The target is a DUF4286 domain-containing protein. Its binding site consists mainly of β-strands and neighbouring loops, with a small contribution from a helix.

Target sequence: MFLYNVTTIVEDAAAERWLKWMEEVHIPQVMGTGKFVSHRLLRVLDSPNEGVTYCAQYVAAQMADYLDYQEKFAPALQADVNKHFENQFVAFRTLMEYID

Starting antibody Fv: VH: QVQLQQSGPRLVRPSQTLSLTCAISGDSVSSTSGVWSWIRQSPSRGLEWLGRTNYRNRWYNYYAVSVKSRITVNPDTSRNQFTLQLNSVTPEDTALYYCARIGGRIALNYFLQYWGQGTLVTVSS VL: QSALTQPASVSGSPGQSITISCTGTSSDVGILEHLSWYQQHPDKAPKVLLYDVKKPPSGVSSRFSGSKSGNTASLTISGLQAEDQADYHCSSFINFYTMVFGGGTKLTVL

Structure prediction before any mutation:
Amino acid sequence: MFLYNVTTIVEDAAAERWLKWMEEVHIPQVMGTGKFVSHRLLRVLDSPNEGVTYCAQYVAAQMADYLDYQEKFAPALQADVNKHFENQFVAFRTLMEYID
Amino acid sequence: QVQLQQSGPRLVRPSQTLSLTCAISGDSVSSTSGVWSWIRQSPSRGLEWLGRTNYRNRWYNYYAVSVKSRITVNPDTSRNQFTLQLNSVTPEDTALYYCARIGGRIALNYFLQYWGQGTLVTVSS
Amino acid sequence: QSALTQPASVSGSPGQSITISCTGTSSDVGILEHLSWYQQHPDKAPKVLLYDVKKPPSGVSSRFSGSKSGNTASLTISGLQAEDQADYHCSSFINFYTMVFGGGTKLTVL
């Protein structure tokens, strides 16, 4: 199984709105692609960076599911984040494989 | 406008500590949007990021793995500057050293916009 | 070995368009997200041309453009001029506090 982790710093002024939008709109849209079997949303404590740092984590059963998501769905979904929050966040993406 | 002015010795003996200072004007070293970095450049390794310091609710420091055991980056709020200290230098530490700051706020501009003038440090006997 | 790979040199003639590549390792899926390009003339500090692959900061000529495809980012310089002869570096913030640079590309204008 594979963990797709999106770490996002959101500006303080946008953080509450971003969190609500993530929970009510964006995460449901990502899960609705059928490419991930589970998700988790976390707030990073003691972040060195200005703003509020969150991790959105999505679990793919197979590498093929992740690759299909990236090819077919990610461009539009990432564009939608920018449409609503342009210049109010920065994101870093990491793909991990479960060892256990 | 942010300006960075470097100072420090240009010749350092092997096994000594290299110490450089970057004075800041047009911003505060303790600005919560500021990230203050040291970079060096050599013919053999090109540009190499060394480390950074930033303030939020406390001072945070991050260092490149290659120098982590020898490096310290120290802010000085009273003089509005930050320093690089690199211990136990060898001739392989001979390089052109730069200080730099990211452009604007961290969530908006993730690049090094402001650079010092550079200090060539030679490590030799 | 650098996580970002550039050709050592490229050349072009005045008026041409040239492209400099920067290829990230496939093991880091996010390595191109915050990719920047810097121009460096001899004895000068690097100057940022583009950030986040294709965004120019204020005051940078529109002759410089950026793109990416797969795991390779490209800097394109259109209407090549003699003053474009310089070293070009790609870099990335691979996370919030770690930065890496490519090996640099020397551009010669013939």

The site includes a loop from Asp46 to Gly51, a strand from Phe89 to Leu95, and the stretch from Thr7 to Glu11. Numbering is sequential along each chain and follows no antibody scheme. All structures and effects here are predictions from a model, and real binding may differ.

Round 1 combines heavy-chain T32S/R52Y/A107F with light-chain E33R. Heavy-chain Thr32 and Arg52 graze the target loop, Ala107 rests on target Phe89, and light-chain Glu33 forms a salt bridge with target Arg93. Built from the starting Fv, the initial working design, this variant is predicted to be a far weaker binder. No reliable pose emerges, though repulsion between the new arginine and target Arg93 may contribute.

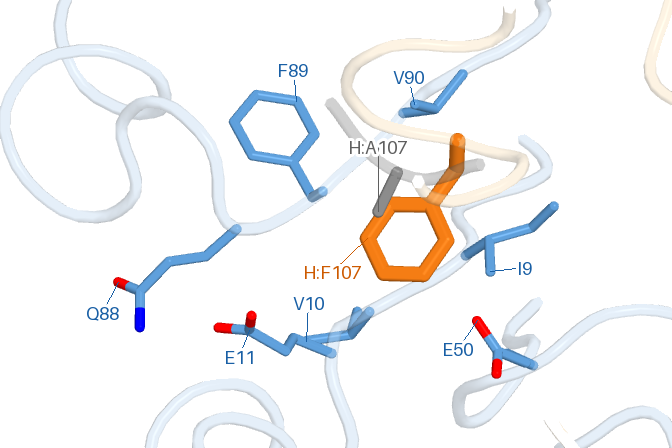
Heavy-chain A107F, with the old side chain gray, the new one orange, and target residues including Phe89 and Val90 blue. The close-ups each come from a single predicted structure, whose polar contacts are dashed; the text follows the consensus of the predictions, so the two can differ.

Round 2 pairs heavy-chain S33E/R56S with light-chain E33D/H34W. Heavy-chain Ser33 brushes target Glu50, and Arg56 hydrogen-bonds to the backbone of target Ser47, Asn49 and Gly51. Light-chain Glu33 and His34 hold the target strand from Val90 to Arg93. Swap these in and predicted binding ends up far weaker. The pose is uncertain, but serine is probably too short to replace arginine's bonds.

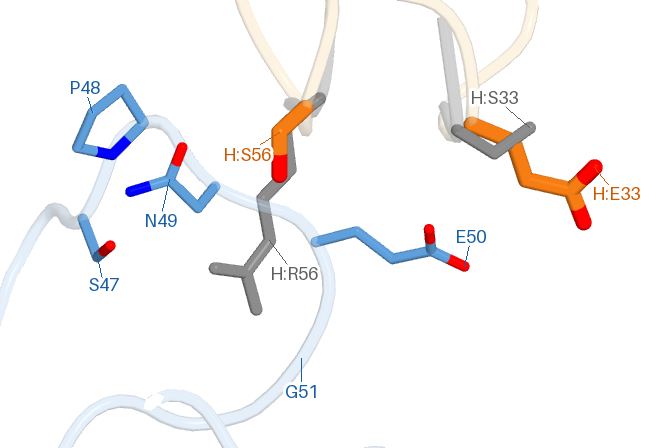
Heavy-chain R56S/S33E, laid onto the earlier pose beside target Ser47 to Gly51.

Round 3 makes heavy-chain R56K, replacing the arginine that bonds to the target loop's backbone. After this mutation, predicted affinity is higher, and the variant becomes the working design. Lysine keeps the same bonds, while heavy-chain Tyr60 settles against target Asp46 and light-chain Phe96 takes over from Tyr97 on target Pro48. Lysine's compact charged tip may fit the loop better.

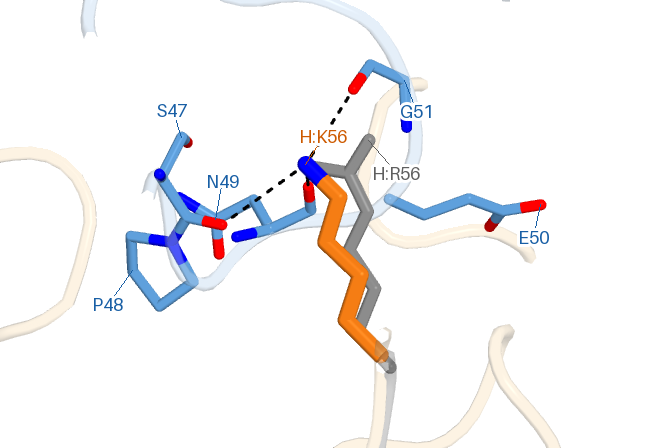
Heavy-chain R56K beside target Ser47, Asn49 and Gly51.

Round 4 tries heavy-chain K56R/A107R. Lys56 holds the target loop, and Ala107 shares a backbone hydrogen bond with target Val90. The variant is expected to bind less tightly than the working design. Arg107 lies against target Ile9 and Glu11 without that bond, and heavy-chain Arg52 loses a bond to target Asn49. Undoing round 3 could by itself explain the decline.

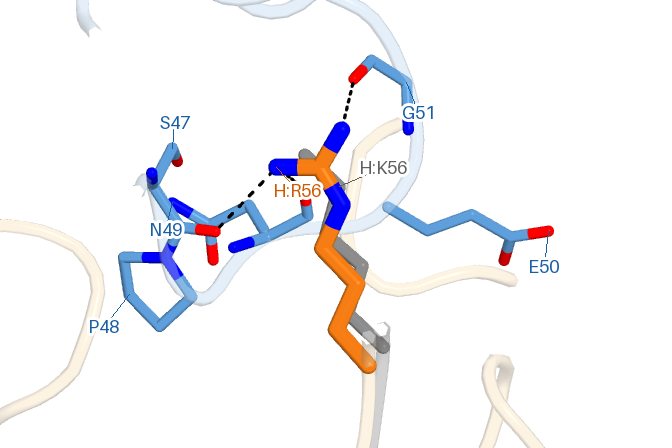
Heavy-chain K56R beside target Ser47 to Gly51.

Round 5 joins heavy-chain K56R, at the target loop, with light-chain H34G. His34 lies against target Val90 and Phe92 and bonds to the Ala91 backbone. This variant is modelled as a far weaker binder than the working design. Arg56 keeps the loop bonds, but Gly34 makes no lasting contact and heavy-chain Tyr110 leaves target Phe92. Arginine at 56 alone costs less, so losing the histidine probably matters.

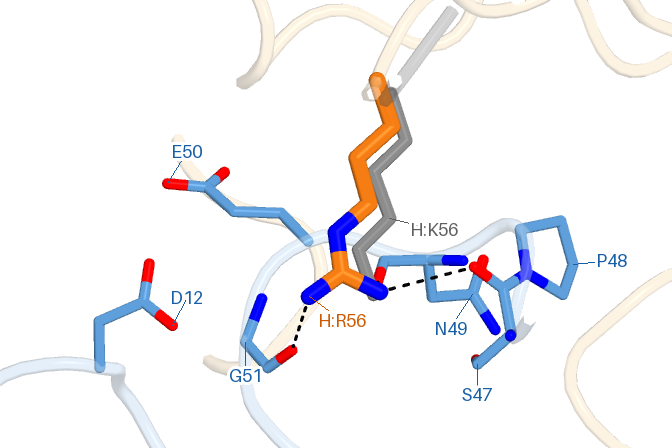
Heavy-chain K56R with target Asp12 and Ser47 to Gly51.

Round 6 tests heavy-chain N109R, where asparagine has no stable target contact. With it swapped in, the Fv is predicted to bind much like the working design, which stays unchanged. Arginine also finds no steady partner, which probably explains the result.

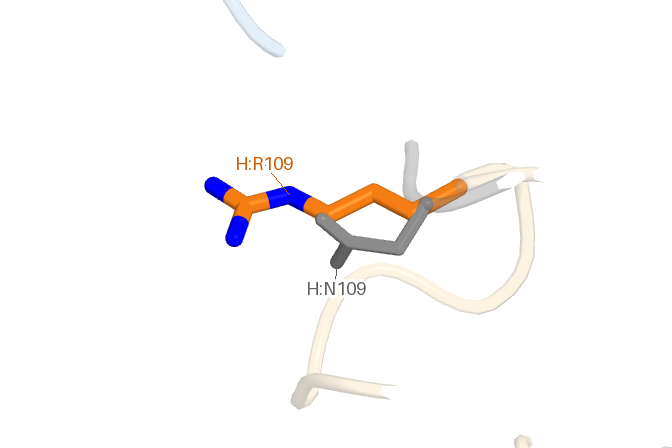
Heavy-chain N109R, with no target residue close enough to draw.

Round 7 combines heavy-chain L108F with light-chain N95S. Leu108 touches target Asn87, and Asn95 skims target Phe92. Afterwards, computed affinity is about the same, and neither mutation is kept. Phe108 additionally reaches target Glu11 and Gln88, while Ser95 stays peripheral, so the wider contact brings no evident benefit.

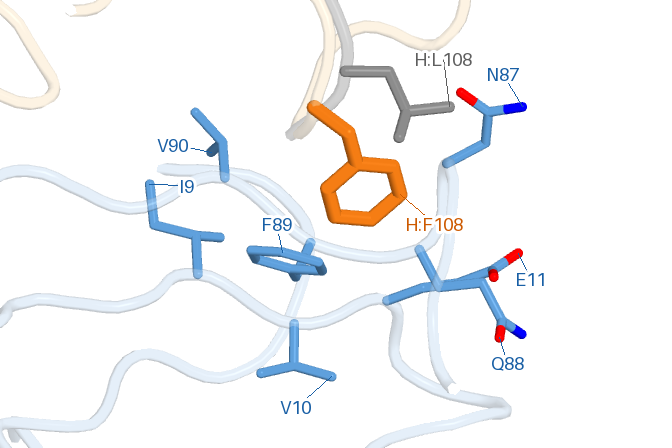
Heavy-chain L108F near target Glu11, Asn87 and Gln88.

Round 8 makes heavy-chain Y60D/L108I and light-chain G30R/F93L. Tyr60 bonds to target Asp46 and covers Ser47 and Pro48, while Leu108 touches target Asn87. Gly30 and Phe93 graze target Arg93 and Phe92, respectively. The variant is expected to bind far less tightly. Asp60 retains only the contact with target Pro48, and light-chain Val29 leaves target Thr94 and Leu95. Like charges may be responsible: Asp60 sits near target Asp46, and Arg30 meets target Arg93.

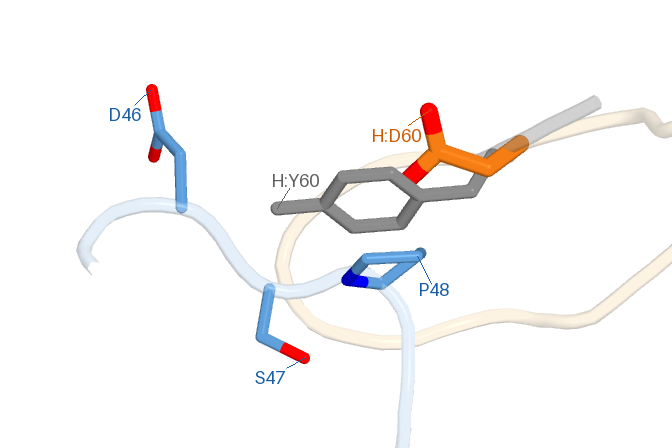
Heavy-chain Y60D beside target Asp46, Ser47 and Pro48.

Round 9 makes heavy-chain Y60K/I106R and light-chain E33D/F96P. Tyr60 bonds to target Asp46, Ile106 touches target Asn49, Glu33 pairs with target Arg93, and Phe96 covers target Thr7, Ile9, Pro48 and Phe92. The variant is the stronger predicted binder and becomes the working design. Lys60 forms a salt bridge with target Asp46 and bonds to the loop backbone. Pro96 keeps target Ile9 and Phe92 and bonds through its backbone to target Asn49. Asp33 preserves the salt bridge, while Arg106 has no steady partner. The added loop bonds plausibly help, though no mutation is isolated.

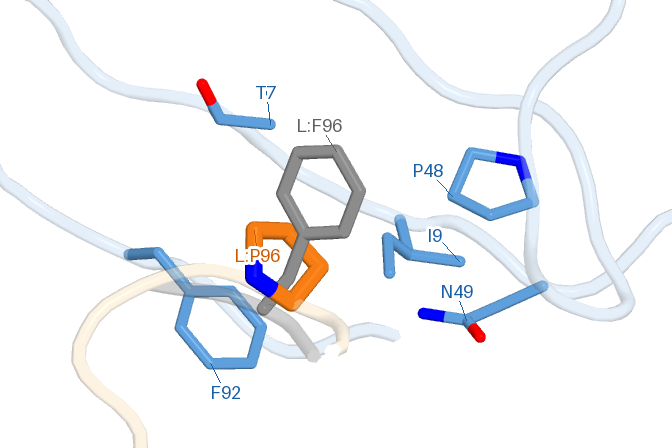
Light-chain F96P among target Ile9, Pro48, Asn49 and Phe92.

Round 10 tries heavy-chain R52E/L108D. Arg52 bonds to target Asn49, and Leu108 now lies against target Glu11, Gln88, Phe89 and Val90. Swap in both and modelled binding ends up far weaker. There is no dependable pose, but added acids probably suit a site bearing Glu11, Asp46 and Glu50 poorly.

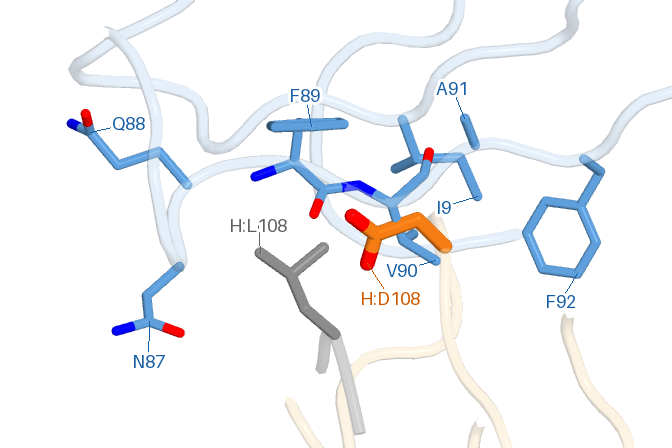
Heavy-chain L108D, laid onto the earlier pose near target Gln88, Phe89 and Val90.

Round 11 pairs heavy-chain R52N with light-chain D33Q, changing the partners of target Asn49 and Arg93. After these mutations, predicted affinity is far lower. Asn52 loses steady contact, Gln33 bonds to the backbone of target Arg93 without a salt bridge, and light-chain Pro96 loses its bond to target Asn49. Either lost charge could matter.

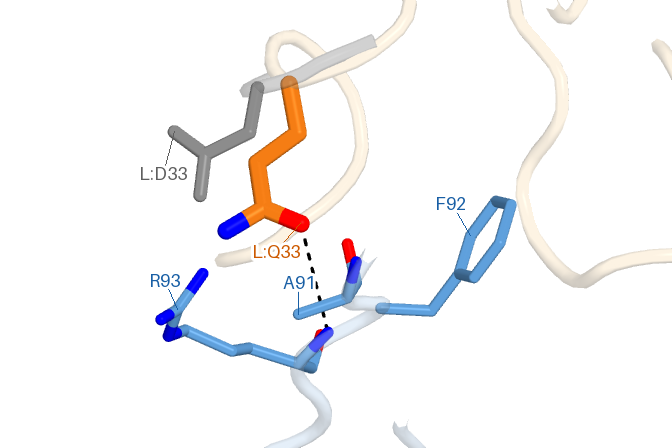
Light-chain D33Q beside target Ala91, Phe92 and Arg93.

Round 12 combines heavy-chain K60H with light-chain H34W/P96L/Y97G. Lys60 pairs with target Asp46, His34 bonds to target Ala91, Pro96 touches target Ile9 and Phe92, and Tyr97 rests on target Pro48. The variant is expected to bind far less tightly. His60 and Trp34 still touch the target but lack the polar bonds, Leu96 keeps only its backbone bond, and Gly97 loses contact. Losses at both loop and strand probably outweigh new bonds elsewhere.

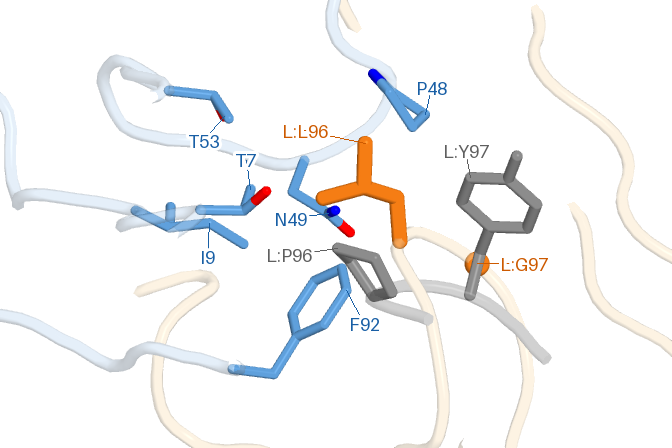
Light-chain P96L/Y97G near target Ile9, Pro48, Asn49 and Phe92.

Round 13 tests heavy-chain R106I/L108H. Arg106 has no steady partner, while Leu108 touches target Glu11 and Gln88 to Val90. Built from the working design, this variant is the stronger predicted binder and replaces it. Ile106 lies against target Asn49 and Glu50, His108 meets target Asn87, and light-chain Val29 reaches target Tyr66. Restored packing at 106 may help, but its share cannot be separated from the histidine's.

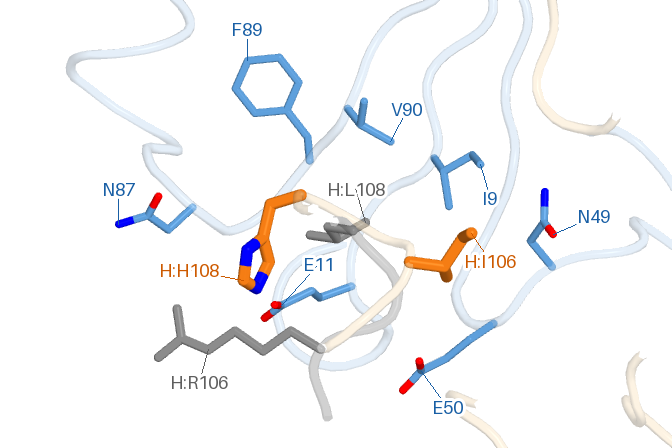
Heavy-chain R106I/L108H near target Asn49, Glu50 and Asn87.

Round 14 makes heavy-chain K60R/N109R. Lys60 holds target Asp46, Ser47 and Pro48, and Asn109 has no stable contact. With both swapped in, predicted binding ends up stronger, and the pair is carried forward. Arg60 keeps the salt bridge to target Asp46, and Arg109 forms one with target Glu50. N109R changed little in round 6, so any benefit from it seems to depend on the other mutations now present.

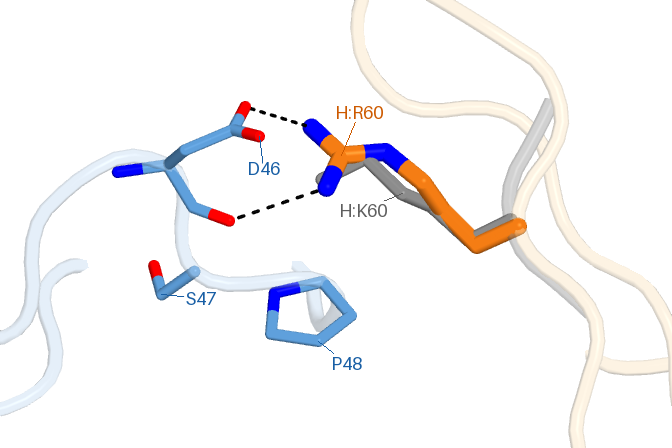
Heavy-chain K60R beside target Asp46, Ser47 and Pro48.

Round 15 tries heavy-chain S31V, at a CDR-H1 serine with no lasting target contact. After the mutation, computed affinity is lower. Valine makes no steady contact either, so the contacts do not explain the result.

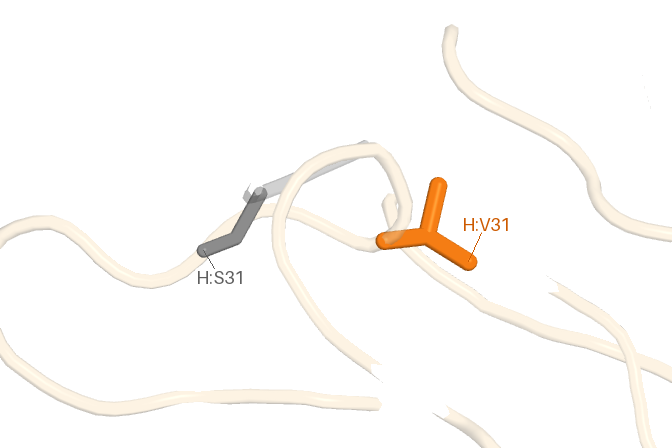
Heavy-chain S31V, with the old binder laid onto the new pose and no target residue close enough to draw.

Round 16 joins heavy-chain K56L/R60L/Y110M with light-chain V29Y. Lys56 and Arg60 bond to the target loop, Tyr110 bonds to target Asn49 and covers Val90 and Phe92, and Val29 touches target Tyr66, Thr94 and Leu95. The variant is expected to bind far less tightly than the working design. The replacements all touch the target, but these positions lose their hydrogen bonds and the salt bridge to target Asp46. Nonpolar contact appears a poor substitute here.

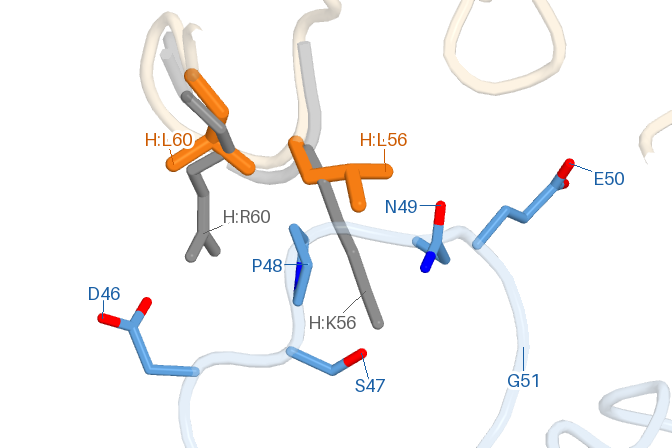
Heavy-chain K56L/R60L along target Asp46 to Gly51.

Round 17 makes light-chain G30D/D33E/F93I/Y97D. Gly30 and Asp33 bond to target Arg93, Phe93 grazes target Phe92, and Tyr97 covers target Pro48 and Asn49. The variant is the weaker predicted binder and is set aside. Ile93 settles on target Phe92 and Asp97 bonds to target Asn49, but Asp30 and Glu33 hardly reach target Arg93, and other bonds to Asn49 disappear. Glu33 formed the salt bridge in earlier designs, so the combination is the likelier cause.

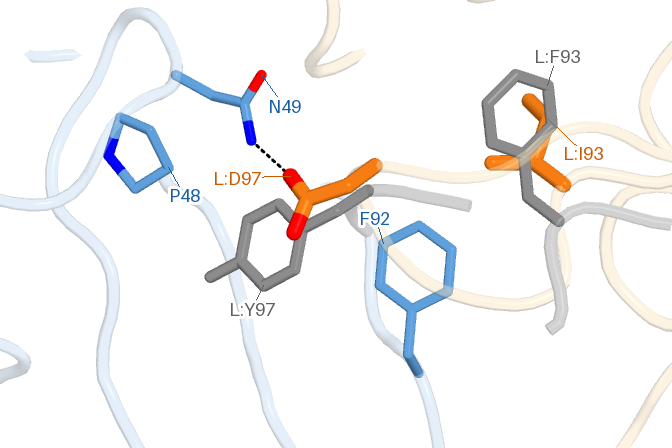
Light-chain F93I/Y97D near target Pro48, Asn49 and Phe92.

The best design is the one from round 14, predicted to bind far more strongly than the starting Fv. It carries heavy-chain R56K/Y60R/L108H/N109R and light-chain E33D/F96P.

Final Fv: VH: QVQLQQSGPRLVRPSQTLSLTCAISGDSVSSTSGVWSWIRQSPSRGLEWLGRTNYKNRWRNYYAVSVKSRITVNPDTSRNQFTLQLNSVTPEDTALYYCARIGGRIAHRYFLQYWGQGTLVTVSS VL: QSALTQPASVSGSPGQSITISCTGTSSDVGILDHLSWYQQHPDKAPKVLLYDVKKPPSGVSSRFSGSKSGNTASLTISGLQAEDQADYHCSSFINPYTMVFGGGTKLTVL

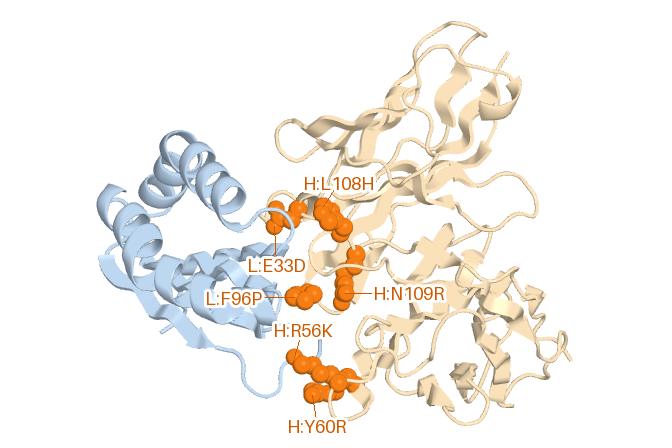
The final complex, with the target pale blue, the binder pale orange, and side chains that differ from the start as orange spheres.

The predictions favor positively charged hydrogen-bond donors around the target's Asp46 to Gly51 loop. On the heavy chain, that means lysine over arginine at 56, the only gain traced to a single mutation, along with arginine or lysine at 60 and arginine at 52. Heavy-chain Arg58, Arg105 and Arg109 pair with target Asp46, Glu11 and Glu50, respectively. Heavy-chain Ile106 supplies packing, His108 bonds to target Asn87, and Tyr110 spans loop and strand.

Along the strands, the predictions favor an acid at light-chain 33 facing target Arg93, and histidine at light-chain 34 for the backbone of target Ala91. Compact light-chain Val29, Gly30 and Pro96 complete the fit. The changes to avoid, mostly inferred from combined mutations, are acids near the target's acidic residues, arginine near target Arg93, and replacements that give up bonds to the target backbone for packing alone.